# Editing a minibinder against an Oenococcus oeni glutaredoxin-like protein

Target, the glutaredoxin-like protein: MLIKVYTDQSIQSVATKKCLSNHHVDFKEIKAIGNKKVFDYLRKVKAKMLPYVETENDSWSGYRPDRLRKMIENKS

Starting binder, 73 residues: SKEAIERFNRQLEVMVRMLENYVRKKRRGESVLSEAELKKAFRRKIIKNGASEKEIKKYMSVFKEMIDEAKKQ

Predicted complex (target, then binder):
């Protein structure tokens, strides 16, 4: 199962990555700053803000500890 | 365990609030806590909330990494 995290240079992006890595959940970081193709994609999928997390069956914007907890529990 | 995940997530939320406040003050040119003062304040909070010695080591390690990122903001 591939988890993608689209990030900027914000505390919320860092917190999201730290939550996943601390619980040994693999993810692909996609840095959005300075990347027109990534911003175009984020606009297309109507991401409200960064970080934007995309899993097989779900997506959300921002640091969402409730969503991260559920996803981590499902992977264990 | 679910409890361990929830405890970590609660402390991560505290870290985020502290460091977003730090970044906000820094951008406004206001006085900010040093790294040492941030660590001391956070360490006191997690001890007061009953963190074990093992949890303290883990949380302080994560907090240090987040401080390093916050300083770049």

The target's site comprises helical residues I11, Q12, V14, A15, K18, C19, N22, H23, P65 and R69, and loop residues Q9, S10, H24 and Y63. The binder faces it with helices 1 and 3. All structures and binding effects here are computed, not measured. Each step edits the running best, which only an improvement replaces.

## Step 1: F8H

Binder F8, in helix 1, rests against target N22 and H23. Would you expect F8H to loosen this binder's hold?

Prediction: Yes, it loosens greatly. No reliable bound arrangement emerges, so new contacts are unknown. Histidine may be too polar to replace the phenyl ring.

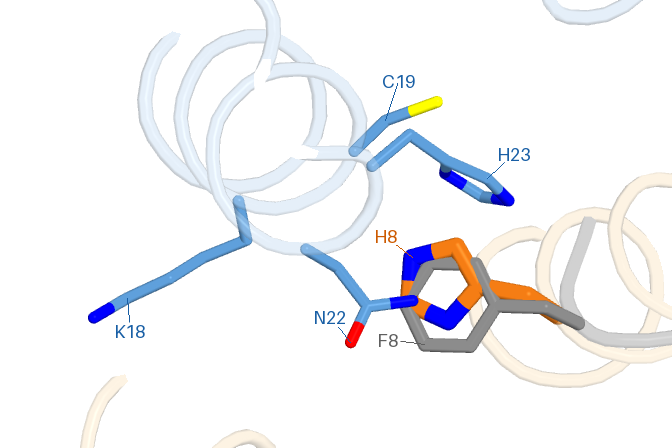
F8H, with the old side chain gray, the new one orange, and target K18, C19, N22 and H23 blue. The close-ups each come from a single predicted structure, whose polar contacts are dashed; the text goes by what most predictions agree on, which may be fewer bonds.

## Step 2: E20Y

Binder E20, in helix 1, touches target I11. Does the E20Y variant lose affinity?

Prediction: Yes, affinity is lost. Tyrosine keeps that contact and hydrogen-bonds to target Q12, so the contacts don't explain the loss.

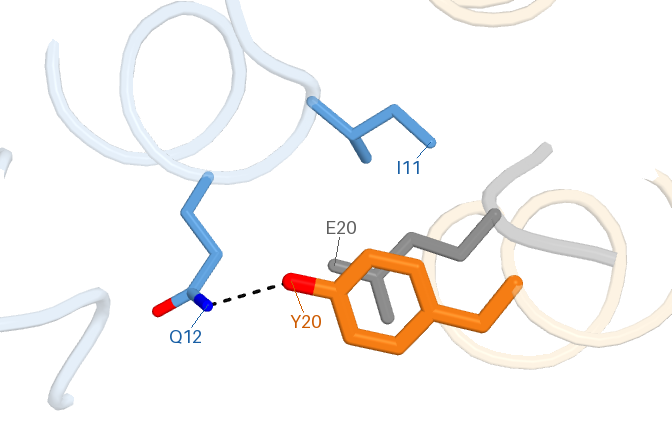
E20Y beside target I11 and Q12.

## Step 3: V16S

Binder V16, in helix 1, sits against target I11 and Y63. Does V16S outperform the running best at binding?

Prediction: No, it underperforms. Serine only grazes target I11 and Q12, and is probably too small and polar to cover this hydrophobic patch.

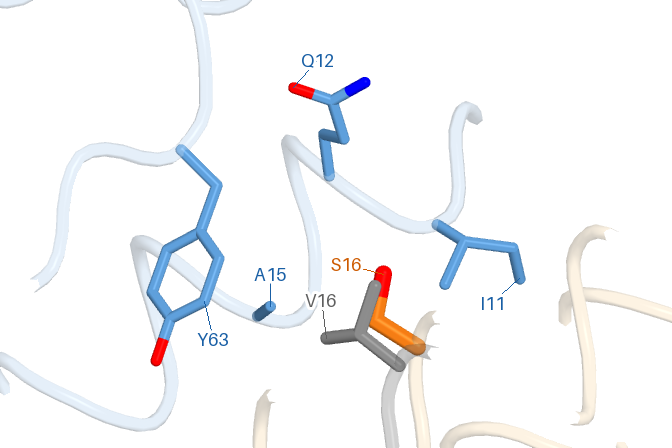
V16S with target I11, Q12, A15 and Y63.

## Step 4: L12H

Binder L12, in helix 1, nestles among target A15, C19 and Y63. Could L12H weaken the interaction?

Prediction: Yes, it likely weakens it severely. The binder can no longer be placed with confidence. Burying a polar ring among these largely nonpolar neighbours is presumably costly.

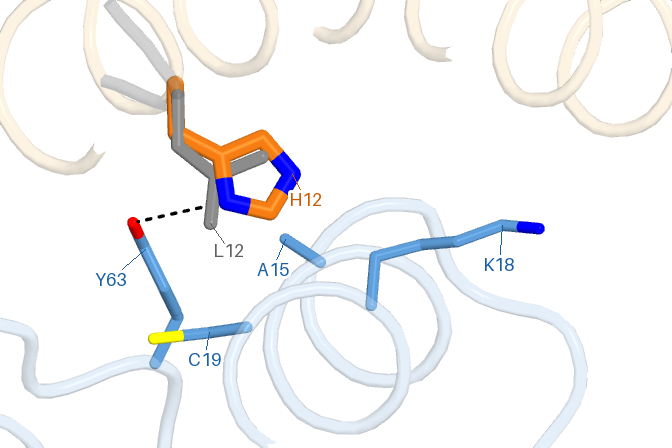
L12H among target A15, K18, C19 and Y63.

## Step 5: K58H

Binder K58, in helix 3, just brushes target N22. Would you expect K58H to loosen the hold?

Prediction: No, the hold is about unchanged. Histidine hydrogen-bonds to target N22, perhaps merely replacing a bond to water. The binder keeps K58.

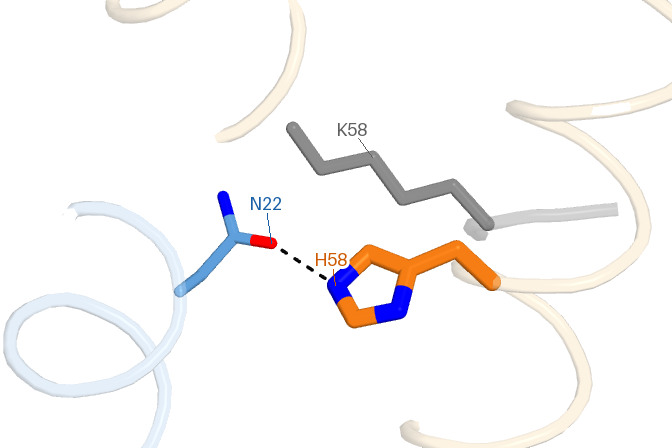
K58H near target N22.

## Step 6: M66L

Binder M66, in helix 3, contacts target A15. Does the M66L variant lose affinity?

Prediction: No, it gains affinity, and M66L is carried forward. Leucine reaches both target V14 and A15, although binder L19 leaves target I11. A branched, less flexible side chain may fit this nonpolar surface more snugly.

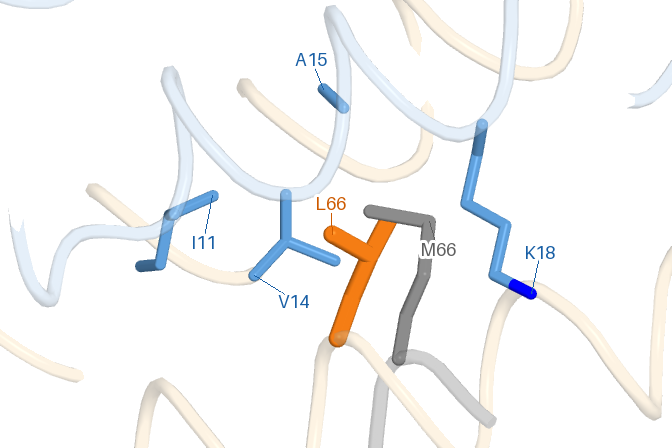
M66L with target I11, V14, A15 and K18.

## Step 7: A70I

Binder A70, in helix 3, lies against target I11. Does A70I outperform the running best at binding?

Prediction: No, it underperforms badly. Isoleucine keeps that contact and helix 1 gains others, but binder V16 loses target Y63 and binder L66 loses target A15. The extra bulk may shift how the binder sits.

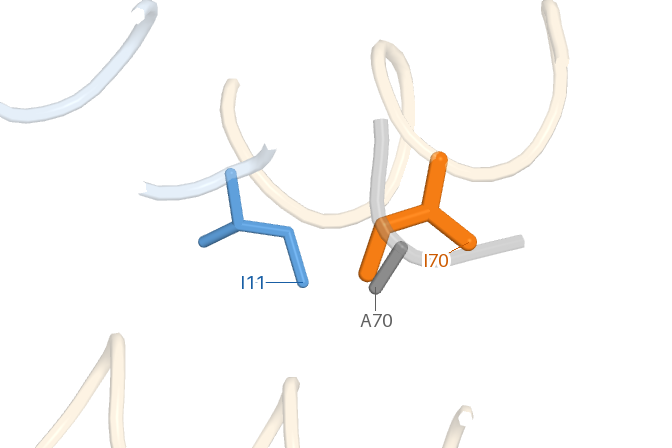
A70I beside target I11.

## Step 8: E65Y

Binder E65, in helix 3, lies along target K18 and forms a salt bridge with it. Could E65Y weaken the interaction?

Prediction: Yes, it likely weakens it sharply. Tyrosine meets target V14 instead, while binder L66 and A70 lose target A15 and I11, respectively. The large ring may disturb the packing of helix 3.

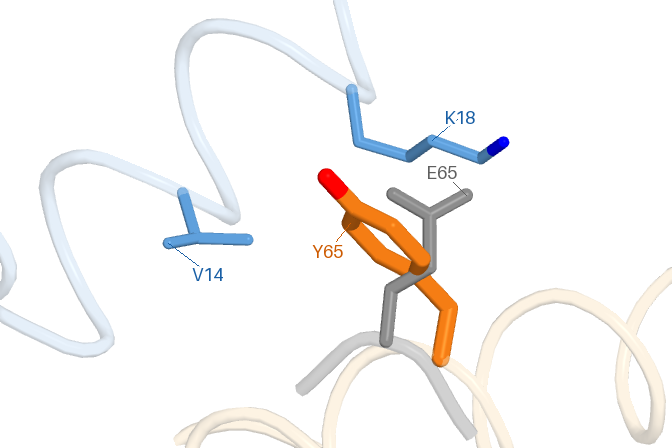
E65Y with target V14 and K18.

## Step 9: I5Q

Binder I5, in helix 1, touches target H23 and I72 in the running best. Would you expect I5Q to loosen the hold?

Prediction: No, it tightens it, and I5Q is kept. Glutamine still meets target H23, which gains a hydrogen bond from binder N9. Binder E13 gains target Y63, though some other contacts lapse. A polar side chain may help helix 1 settle beside this polar patch.

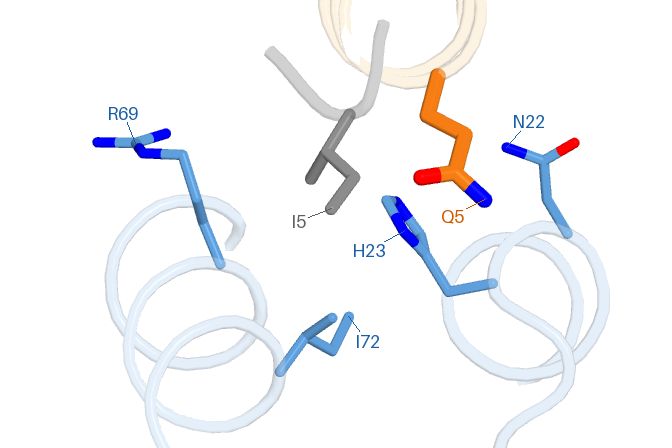
I5Q with target N22, H23, R69 and I72.

## Step 10: E13P

Binder E13, in helix 1, rests on target Y63 and P65. Does the E13P variant lose affinity?

Prediction: Yes, affinity is lost. Proline retains only target P65. Lacking a backbone amide hydrogen, it probably also strains the helix.

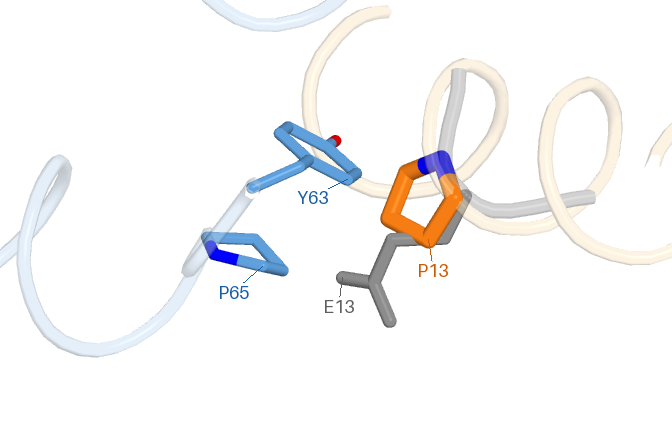
E13P beside target Y63 and P65.

## Step 11: E20Q

Binder E20 now hydrogen-bonds to target Q12. Does E20Q outperform the running best at binding?

Prediction: No, they perform alike, and glutamate stays. Glutamine only skims target I11 and Q12, suggesting that neither the charge nor the hydrogen bond contributes much.

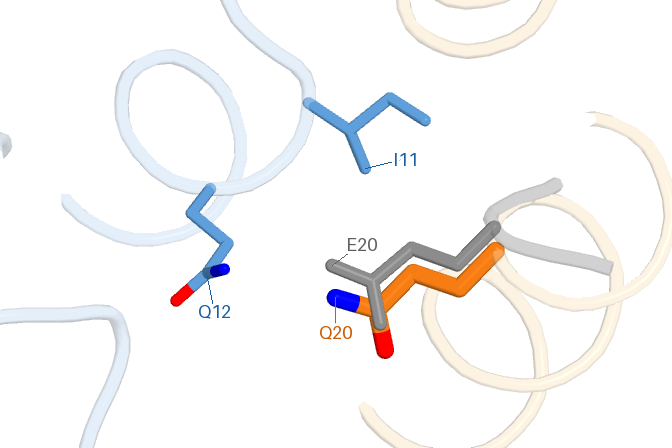
E20Q near target I11 and Q12.

## Step 12: F8N

Binder F8 now leans on target K18 and N22. Could F8N weaken the interaction?

Prediction: Yes, it likely weakens it greatly. As with histidine, no dependable complex is modelled. Both results suggest that this position needs a large hydrophobic surface.

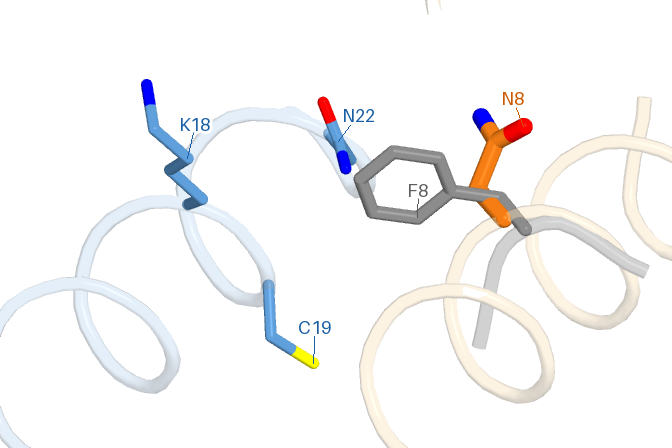
F8N with target K18, C19 and N22.

## Step 13: E13M

Binder E13 lies against target Y63 and P65. Would you expect E13M to loosen the hold?

Prediction: Yes, it loosens. Methionine keeps both contacts, so local packing doesn't explain this. Binder N9 trades its hydrogen bond to target H23 for a backbone one to target Y63, possibly reflecting a less favorable helix position.

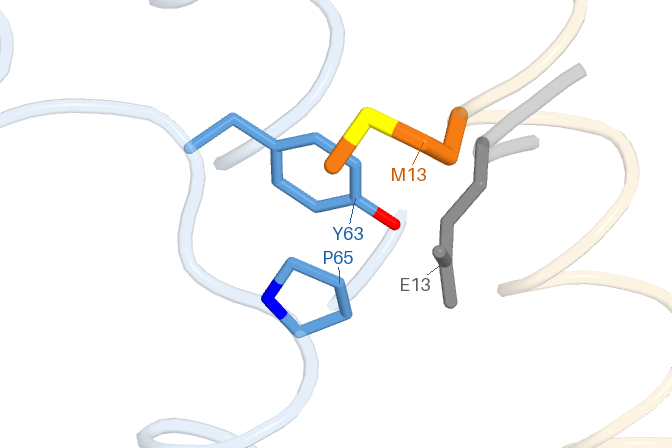
E13M beside target Y63 and P65.

## Step 14: N9D

Binder N9, in helix 1, hydrogen-bonds to target H23. Does the N9D variant lose affinity?

Prediction: No, it gains affinity, and N9D joins the running best. Aspartate sits against target H23 and hydrogen-bonds to both it and target N22, which binder Q5 now also engages. The carboxylate, a strong hydrogen-bond acceptor, probably suits these neighbouring donors.

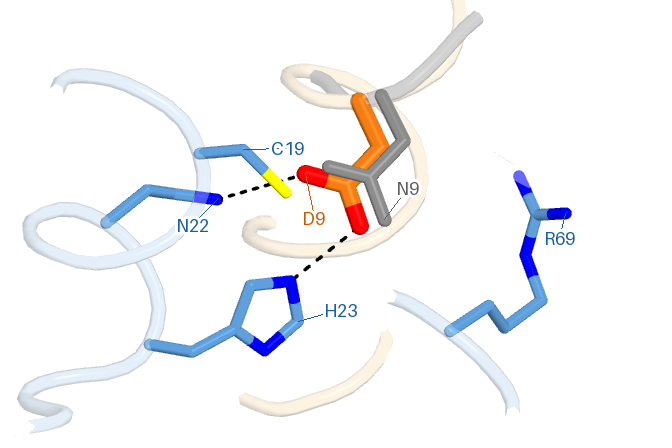
N9D with target C19, N22, H23 and R69.

## Step 15: E65P

Binder E65 forms a salt bridge with target K18. Does E65P outperform the running best at binding?

Prediction: No, it underperforms by a wide margin. Proline scarcely reaches target K18, binder F8 loses that lysine, and binder Q5 loses target N22. A distorted helix 3 may unsettle the wider interface.

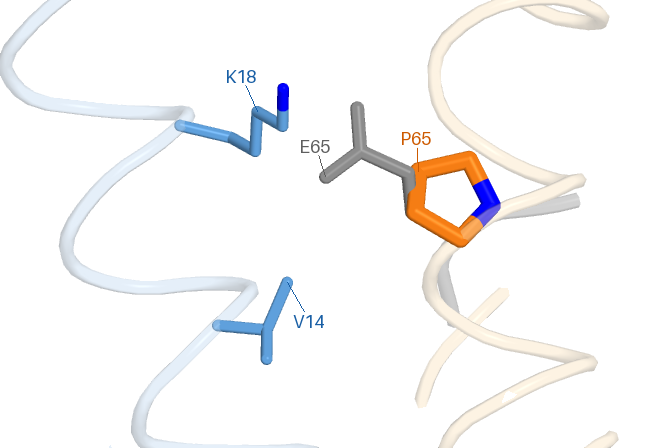
E65P near target V14 and K18.

## Step 16: E13V

Binder E13 touches target Y63 and P65, and now forms a salt bridge with target R69. Could E13V weaken the interaction?

Prediction: Unlikely; it should stay similar, so glutamate remains. Valine meets only target P65, suggesting that the other contacts are dispensable. Contacts don't explain why valine is tolerated when methionine, in an earlier design, is not.

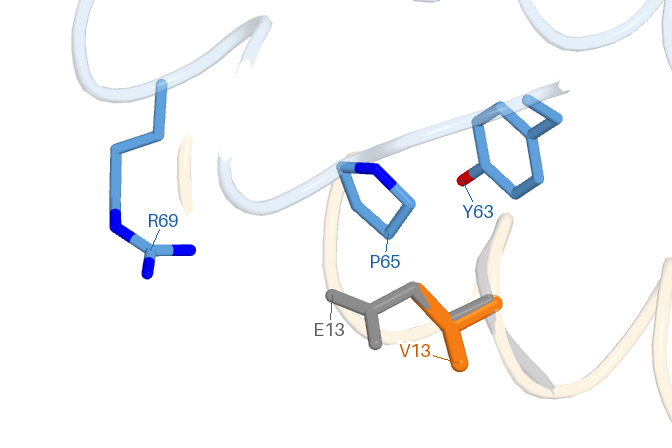
E13V with target Y63, P65 and R69.

## Step 17: E65K

Binder E65 pairs with the positive charge of target K18. Would you expect E65K to loosen the hold?

Prediction: No, the hold is essentially unchanged, and the edit is not kept. The new lysine lies against target K18 despite their like charges. Contact between their hydrocarbon stems may offset the repulsion.

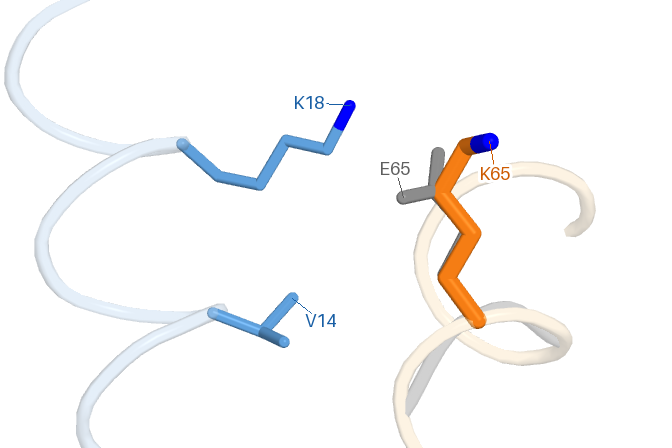
E65K beside target V14 and K18.

## Step 18: E65T

Binder E65 still bridges to target K18. Does the E65T variant lose affinity?

Prediction: No, affinity is roughly preserved, and glutamate stays. Threonine makes only glancing contact with target V14 and K18. The salt bridge thus seems optional, pointing to bulk and backbone strain as the trouble with tyrosine and proline.

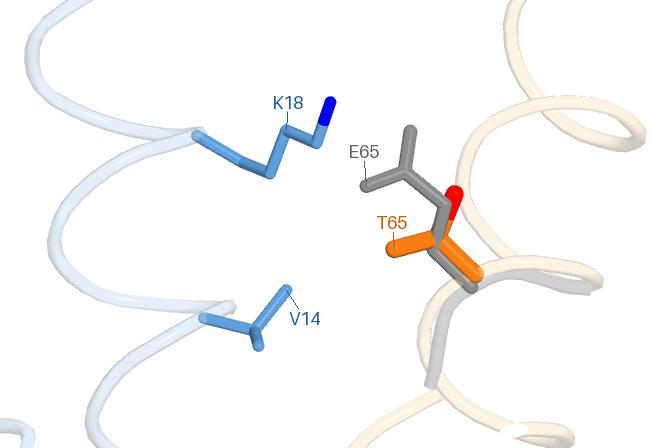
E65T with target V14 and K18.

## Step 19: V62K

Binder V62, in helix 3, presses against target K18. Does V62K outperform the running best at binding?

Prediction: No, it underperforms severely. Nonpolar contact gives way to a positive charge near target K18. Binder L66 gains that lysine, but binder F8 loses it and binder Q5 loses target N22. Repulsion may be harder to accommodate here than at binder position 65.

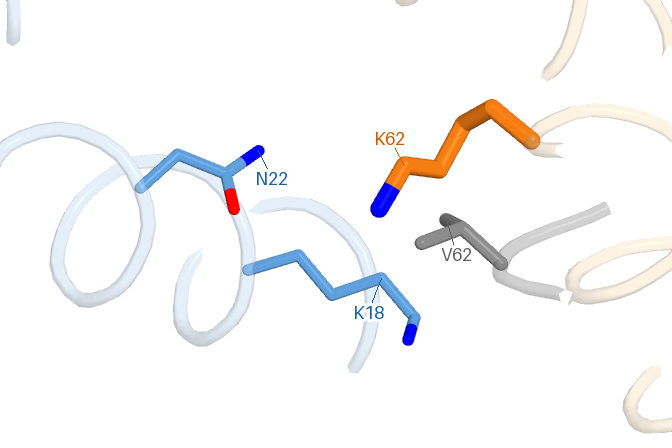
V62K near target K18 and N22.

## The design with I5Q, N9D and M66L

The overall best design carries these three edits and is predicted to bind far better than the start, with a confidently modelled interface.

Final binder: SKEAQERFDRQLEVMVRMLENYVRKKRRGESVLSEAELKKAFRRKIIKNGASEKEIKKYMSVFKELIDEAKKQ

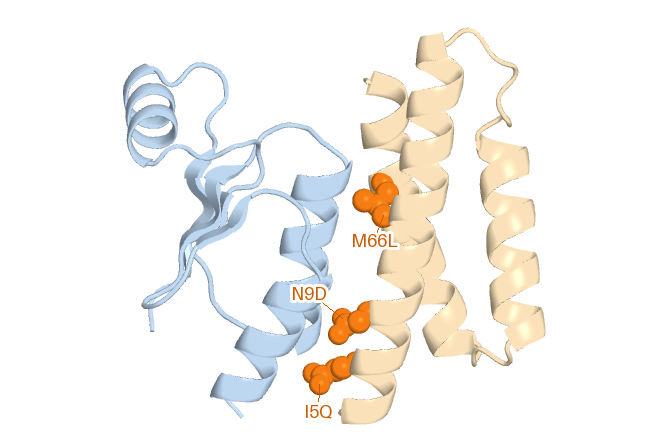
The whole final complex, with the target pale blue, the binder pale orange, and the I5Q, N9D and M66L side chains as orange spheres.

## What this target wants

The predictions favor a hydrophobic centre. In helix 1, binder F8, L12 and V16 cover target I11, A15, K18, C19 and Y63. In helix 3, they favor valine at 62 against target K18, leucine at 66 against target I11 and V14, and a small alanine at 70. Beside target N22 and H23, they favor hydrogen-bonding partners: glutamine at binder position 5 and aspartate at 9.

Binder positions 13, 20, 58 and 65 each accept some change, and an individual salt bridge or hydrogen bond there seems to add little predicted affinity. The predictions disfavor polar or charged replacements at binder positions 8, 12, 16 and 62, added bulk at 20, 65 and 70, methionine at 13, and proline within either contacting helix.